Side-chain swaps in a minibinder for an Asgard acyl-CoA thioesterase

The target, an acyl-CoA thioesterase from the Asgard group: MPKKTVEQSRTVMTQTVFPNHVNNNGTLYGGVLLDWIDSIAGIVAKRHSRSAVVTASIDSLSFLNPIKQRDIVILEGWINYVGRSSMEIEVRVTSENPITGKKSKTCRAFLTYVAMNEDGDPMEAPDLELRTEEEKERYHAAKQRREERLRRRDLEPGMW

The starting binder, 83 residues long: MKLDFEQDVKNIKEFIEARDEMFDAAKILLRASNTDELKDIARELLKETKNPAIRKALKKILKSDEGGEIEVHFSIHFDFDFD

In silico complex, binder last:
């Protein structure tokens, strides 16, 4: 199975914040933003594996700046790491003031997706071809996040 | 406040069922803009969910003494090795 590059699945989405997306203070609901984040990460995972995918984990999502009604929301997702069937996708969210053009970083998320075959079992995903030093750094950081999750599991005894 | 869902699963069927329930619960809880709203939502979800891990997280929310505005740190983790 041929390797794939990070750029082959990188995805950008742009959203406008409408009145039905906000609370009484005009701030975007965290649940709506989570849905958008999962959507773009799922697209990245599907483009990499060309299979069904499922979200296996979301590593801490912090909302740094409120997103207001009528802000432009820019989501960018890319793949950091591929195991056998698992893929870690990073999503970064930027808000943009539609009048001034000022951009603010709002949140960053790491999501793990699993490639699934037609029988509903995990399947092998294509290996990642790393082309830049930044991609290599992200790969190693993602591998460490995965190792830390496995270490936590071993400290709390169970089947896995 | 930290919304942290974690469940041991033994097979893919259990994983998919638990994931769908946890993700749906998280989306609903993340509509809250303050602790009172969060607790109201948690009470309603407790009436509907049978998943022990979700129920544990919801009961933890209801026992919290925190008030006011919330900053949400969210994670979902499964103890299942796909690799």
């Amino acid at each position: 199975m041929p390797k794939k590059t990070v750029e082959q699945s990188r995805t950008v989405m742009t959203q406008t914040v409408f009145p039905n997306h906000v609370n009484n203070n005009g701030t975007l609901y965290g649940g709506v933003l989570l849905d958008w984040i999962d959507s773009i990460a799922g697209i990245v995972a599907k483009r990499h594996s060309r299979s069904a995918v499922v979200t296996a984990s979301i590593d801490s999502l912090s909302f740094l700046n409120p997103i207001k009604q009528r802000d432009i929301v820019i989501l960018e997702g890319w793949i950091n790491y591929v195991g056998r069937s698992s893929m870690e996708i990073e999503v970064r969210v930027t808000s943009e003031n539609p009048i001034t053009g000022k951009k603010s970083k709002t949140c960053r998320a790491f999501l793990t997706y699993v490639a699934m075959n037609e029988d509903g079992d995990p399947m092998e995903a294509p290996d990642l071809e790393l082309r830049t030093e930044e991609e290599k750094e992200r790969y190693h950081a993602a591998k460490q996040r995965r190792e830390e999750r496995l270490r936590r599991r071993d400290l709390e005894p169970g089947m896995w | 406040m930290k919304l942290d869902f974690e469940q041991d699963v033994k097979n893919i069927k259990e994983f998919i069922e638990a994931r769908d329930e946890m993700f749906d619960a998280a989306k609903i809880l993340l509509r809250a803009s303050n602790t009172d709203e969060l607790k109201d939502i948690a009470r309603e979800l407790l009436k509907e969910t049978k998943n022990p891990a979700i129920r544990k997280a919801l009961k933890k929310i209801l026992k919290s003494d925190e008030g006011g505005e919330i900053e949400v740190h969210f994670s979902i983790h499964f103890d299942f090795d796909f690799d």

The site centers on an exposed strand of the target, roughly V54 to F63. The binder's second strand pairs with it, while the binder's first helix lies across target G30, G31, L34 and D35 and extends to M116 and P122. The binder's tail reaches the target's G83 to S86 turn, near R146. All structures and binding outcomes here come from computation, with nothing measured experimentally. Swaps always refer to the binder, and each variant is compared with the reference, the best design up to that point.

The first variant combines I12→M and F78→Y, and predicted affinity decreases. In the reference, I12 in the first helix rests against target M116 and P122, and F78 in the pairing strand covers target A56. The variant has no reliable placement, so its contacts cannot show which swap is responsible.

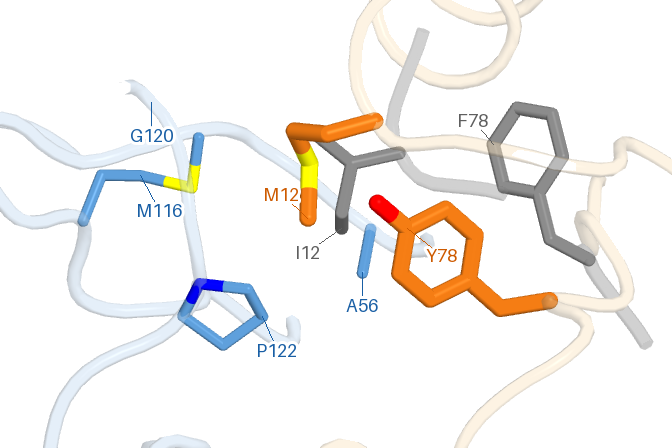
I12→M and F78→Y near target A56, M116, G120 and P122, with old side chains in gray, new ones in orange and target residues in blue. Throughout, dashed lines are the polar contacts of just the one model drawn; the discussion ignores those that don't recur across predictions.

With R19→Y, D79→N and D83→S, the modelled interaction gets weaker. Helix residue R19 lies against target T55, and strand residue D79 against target R153. The terminal D83 hydrogen-bonds to target R84, S85 and S86 and forms a salt bridge with R146. The variant's position is uncertain, but removing acids beside the target's arginines is a plausible cost.

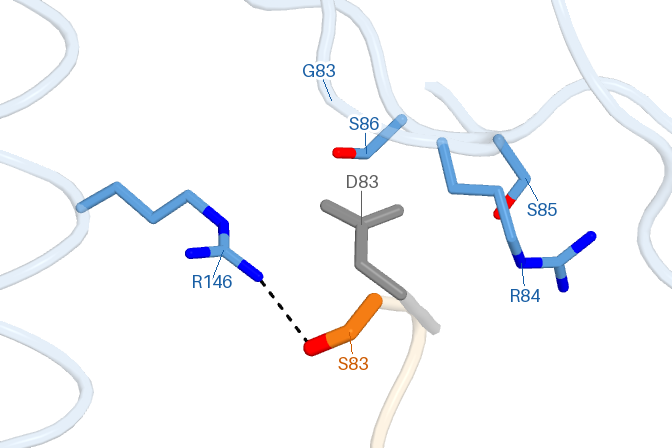
D83→S beside target G83 to S86 and R146.

Making I76→Y and F80→G together is predicted to be strongly deleterious. I76 pairs through its backbone with target I58, while F80 in the tail only grazes target R153. No trustworthy complex emerges. A bulky ring might crowd the strand pairing, or glycine might loosen the tail.

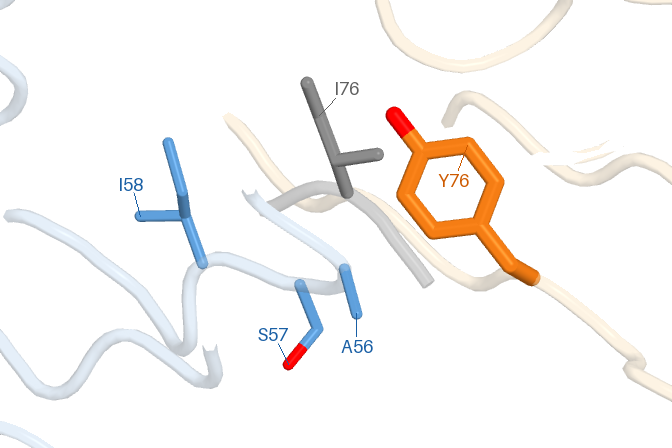
I76→Y near target A56, S57 and I58, with the variant superposed on the reference.

Next come L30→Q and V72→I, and predicted affinity decreases sharply. L30 in the helix nestles against target G30, G31 and L34, whereas V72 in the strand only brushes target L61 to F63. The variant cannot be placed with certainty. An amide on that nonpolar patch is the likelier problem, though neither swap is tested alone.

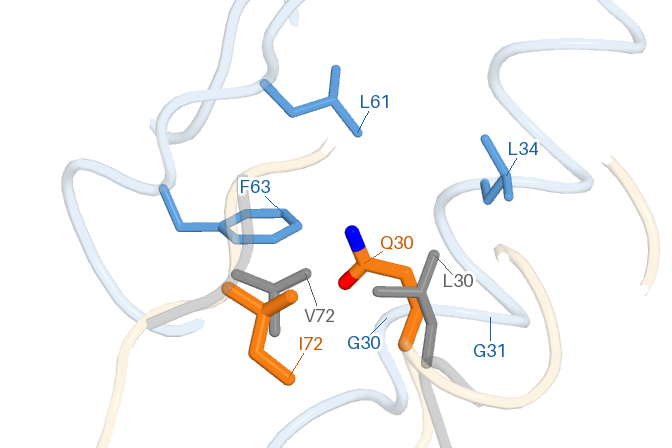
L30→Q and V72→I among target G30, G31, L34, L61 and F63.

The pair S33→Q and F82→W is predicted to be neutral. In the loop after the first helix, S33 hardly reaches target N23, while Q33 hydrogen-bonds to both N23 and N25. In the tail, W82 keeps phenylalanine's contacts with target A56 and V114 and adds P122. These additions bring no clear gain, so the starting design remains the reference.

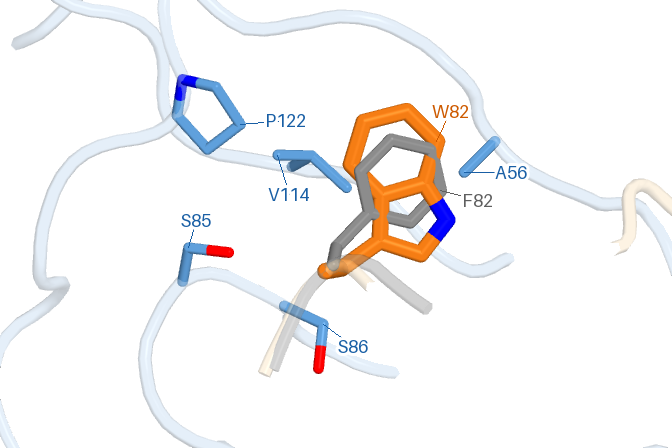
F82→W with target A56, S85, S86, V114 and P122.

When L30→V is joined by D83→N, the modelled interaction gets much weaker. Valine is shorter than leucine and may not reach the surface around target G30 and G31. Asparagine can still hydrogen-bond but has no charge to pair with target R146. Both explanations are inferences, since the variant finds no dependable binding position.

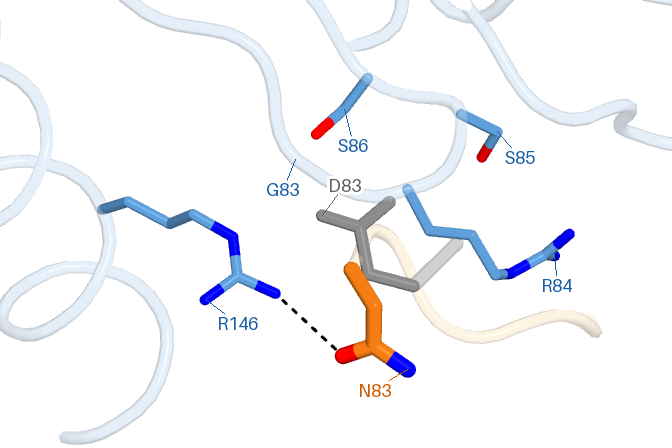
D83→N beside target G83 to S86 and R146.

For F15→L with H73→T, predicted affinity increases greatly. L15 in the helix touches the same target residues as phenylalanine, V54 and A56. T73 keeps the hydrogen bond to target S62 and adds contact with S60. Elsewhere, binder F82 now meets target S86, and binder L30 loses its backbone bond to target G30. Smaller side chains may let the binder settle better, and threonine suits a strand, but these modest contact changes do not fully explain the gain. Both swaps enter the reference.

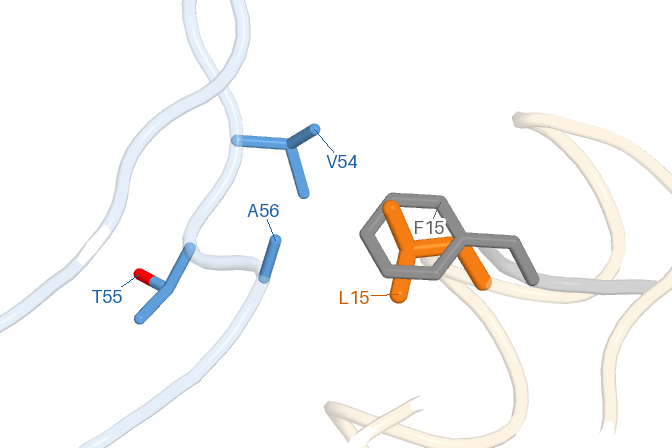
F15→L next to target V54, T55 and A56.

The following variant carries E6→R, I12→M and F74→M, and the modelled interaction gets stronger. Where I12 reached target M116 and P122, the longer, flexible M12 also reaches V114, G120 and D121. M74 keeps the backbone bond to target L61 and the contact with L34, trading side-chain contact with I58 for L61. R6, in the first strand, only skims target R152 and R153, and binder L15 loses target A56. The wider reach of M12 is an attractive explanation, but it is not isolated, and the same swap fared poorly alongside F78→Y. All three swaps are kept.

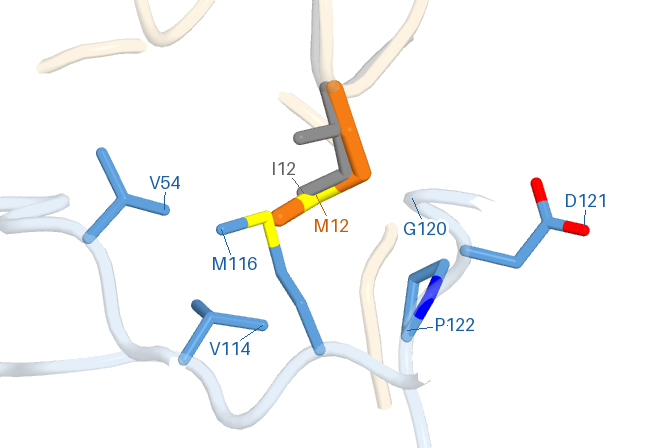
I12→M with target V54, V114, M116 and G120 to P122.

Combining the reversal M12→I with L30→V is predicted to be highly deleterious. This risks methionine's broad contact around target M116 and shortens the leucine now lying on target G30, G31 and F63. The resulting placement is unreliable. Isoleucine was compatible with a well-defined complex earlier, and every variant replacing L30 has fallen far, so suspicion rests mainly on valine.

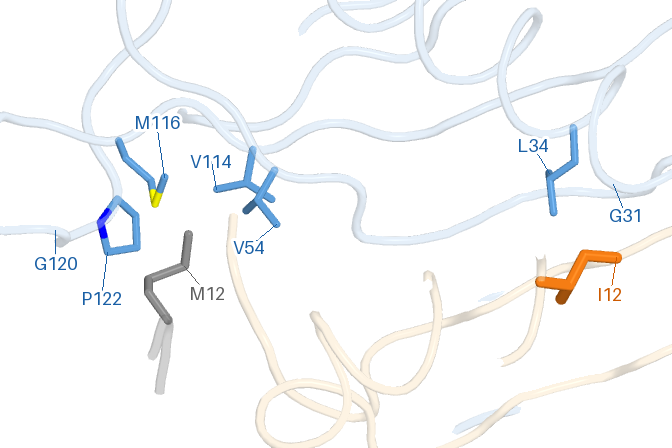
M12→I near target V114, M116, G120 and P122, with the variant superposed on the reference.

With L15→Y and F23→S in the first helix, predicted affinity decreases steeply. L15 touches target V54, and F23 spreads over target L34, D38, T55 and I58. The model leaves the variant's position unresolved. Serine would probably leave a gap where the ring sat, and tyrosine restores bulk at a position where the reference carries a smaller residue.

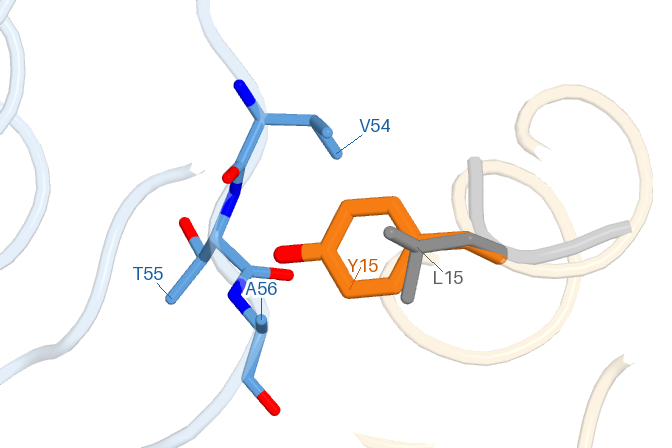
L15→Y near target V54, T55 and A56, with the variant superposed on the reference.

After A26→M, S33→L and M74→E, the modelled interaction gets far weaker. A26 in the helix lies just within reach of target L34, S33 now hydrogen-bonds to target N23, and M74 sits against target L34 and L61. No convincing arrangement is found. Burying a charge between leucines is likely costly, though crowding at position 26 or the lost serine bond could contribute.

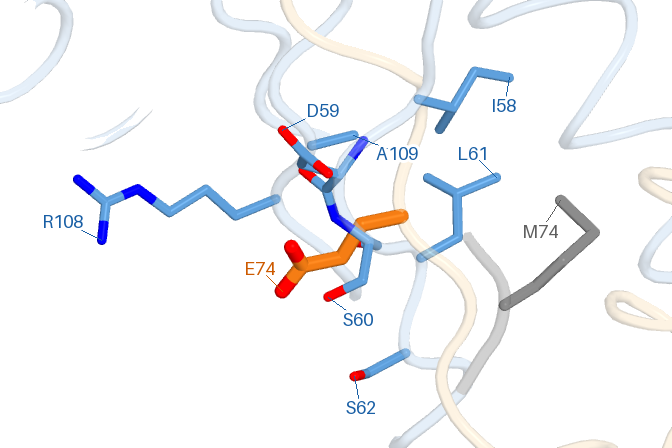
M74→E near target I58 to S62, with the variant superposed on the reference.

The set R6→D, M12→W and K27→Y is predicted to be very deleterious. D6 makes no lasting contact, despite the target arginines nearby. W12 gains target V54 but loses G120 and D121. In the helix, Y27 touches target G31 and L34 but gives up lysine's salt bridge with D35. Binder R19 also loses a salt bridge with target D38, and binder I16 and F23 lose target M116 and L34, respectively. The larger rings may be unseating the helix.

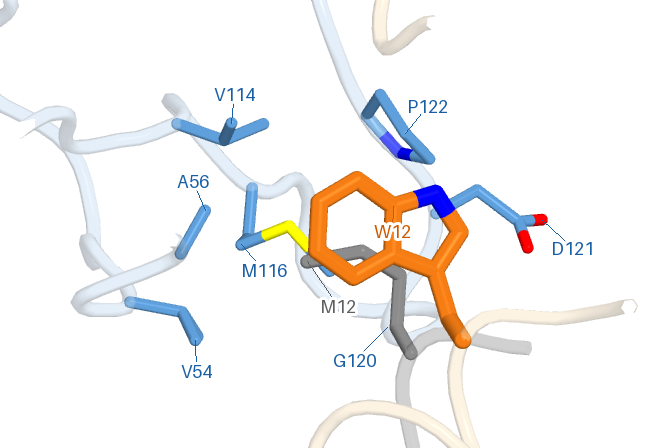
M12→W with target V54, A56, V114, M116 and G120 to P122.

Introducing K56→R and F82→Y is predicted to be beneficial. Binder position 56, in the third helix, stays clear of the target with either side chain. Y82 keeps target A56, S86 and V114, exchanges T112 for P122, and hydrogen-bonds through its backbone to R84 as well as S85. Binder F80 also gains target P122, although binder R6 comes close to the similarly charged target R152. Tyrosine is the likelier contributor, but reaching P122 may not be the whole reason, since tryptophan did so in a neutral variant. Both swaps carry forward.

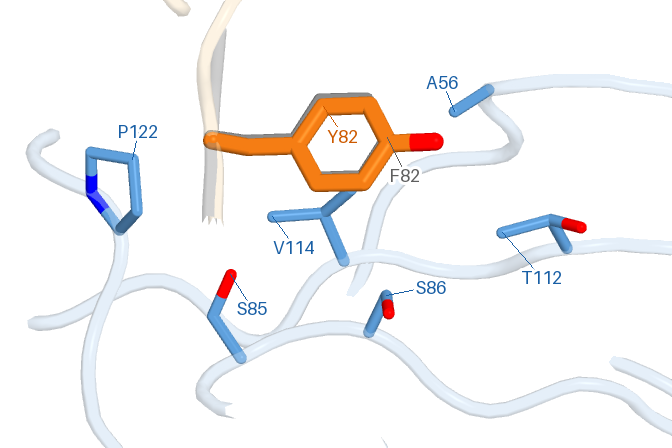
F82→Y with target A56, S85, S86, T112, V114 and P122.

With L3→F and S75→E, predicted affinity decreases. Position 3, in the first strand, makes no persistent target contact either way. S75 only grazes target I58 and S60, whereas E75 forms a salt bridge with target R152 and presses against D59. Binder R6 is no longer close to that arginine, but binder T73 loses its hydrogen bond to target S62. That loss, and the meeting of two acids, may outweigh the new bridge.

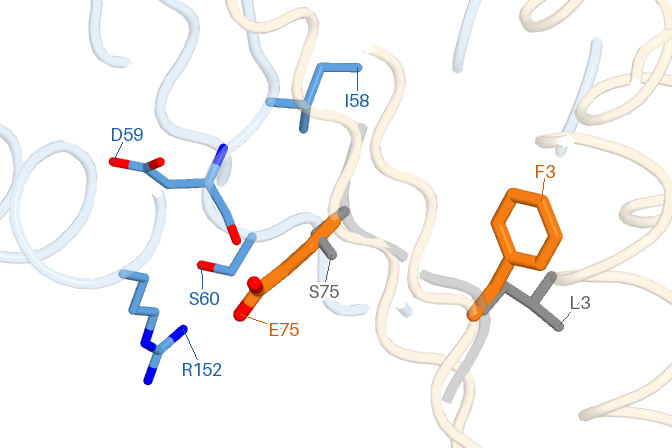
S75→E and L3→F, shown with target I58, D59, S60 and R152.

Under I76→Q, D79→Y and D83→E, the modelled interaction gets much weaker. Q76 loses the backbone pairing and nonpolar contact with target I58. Y79 keeps target R153 and adds W160. E83 merely leans on target R84, without aspartate's hydrogen bonds to the turn or its salt bridge to R146. Binder S33, V72 and T73 also lose their contacts with target N23, F63 and S62, respectively. The strand seems to loosen, and glutamate may be too long for the turn despite its charge.

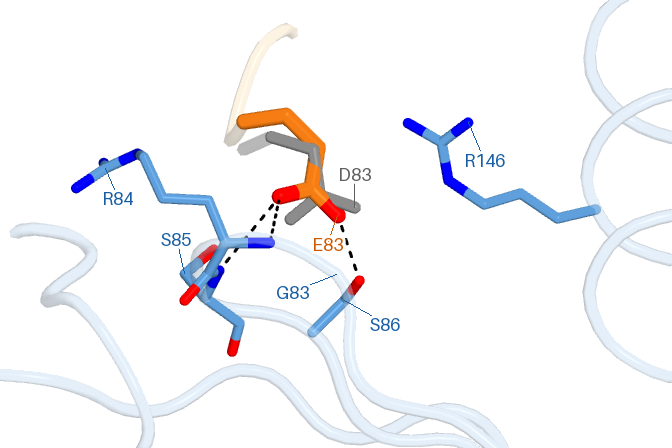
D83→E beside target G83 to S86 and R146.

The best design carries E6→R, I12→M, F15→L, K56→R, H73→T, F74→M and F82→Y. Its interface is modelled with confidence, and its predicted affinity is far higher than at the start.

Its sequence: MKLDFRQDVKNMKELIEARDEMFDAAKILLRASNTDELKDIARELLKETKNPAIRRALKKILKSDEGGEIEVTMSIHFDFDYD

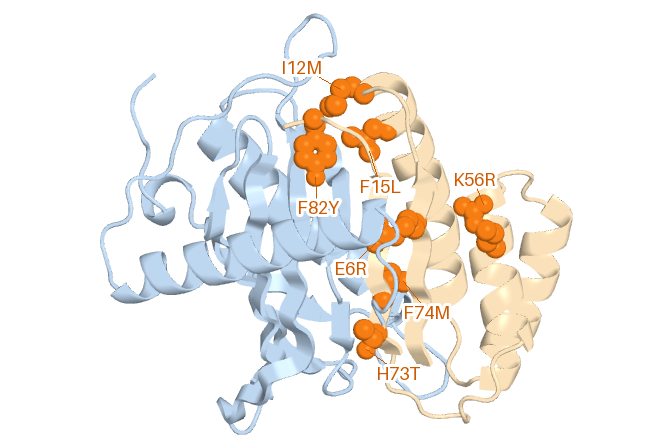
The final complex, with the target in pale blue, the binder in pale orange and side chains that differ from the start as orange spheres.

The predictions favor a binder whose strand pairs with the backbone of target A56, I58, L61 and F63. Along it, they favor nonpolar side chains at binder positions 74, 76 and 78, and a small hydrogen-bonding threonine at 73 facing target S62. On the helix, the preferred pattern is flexible methionine at 12 near target M116 and P122, leucine at 15 on target V54, phenylalanine at 23 over target L34 and I58, and leucine at 30 against target G30 and G31. Basic residues at binder 19 and 27 meet target D38 and D35. In the tail, an aromatic at 82, tyrosine in the best design, covers target A56 and V114, and aspartate at 83 fits the target's turn and R146.

Because the swaps come in groups, these preferences are inferences. The models argue against replacing binder L30 or D83, putting polar residues at 23, 74 or 76, adding bulky rings at 12, 15 or 27, and placing an acid at 75 beside target D59. A new contact alone does not guarantee higher predicted affinity, especially when existing ones are lost.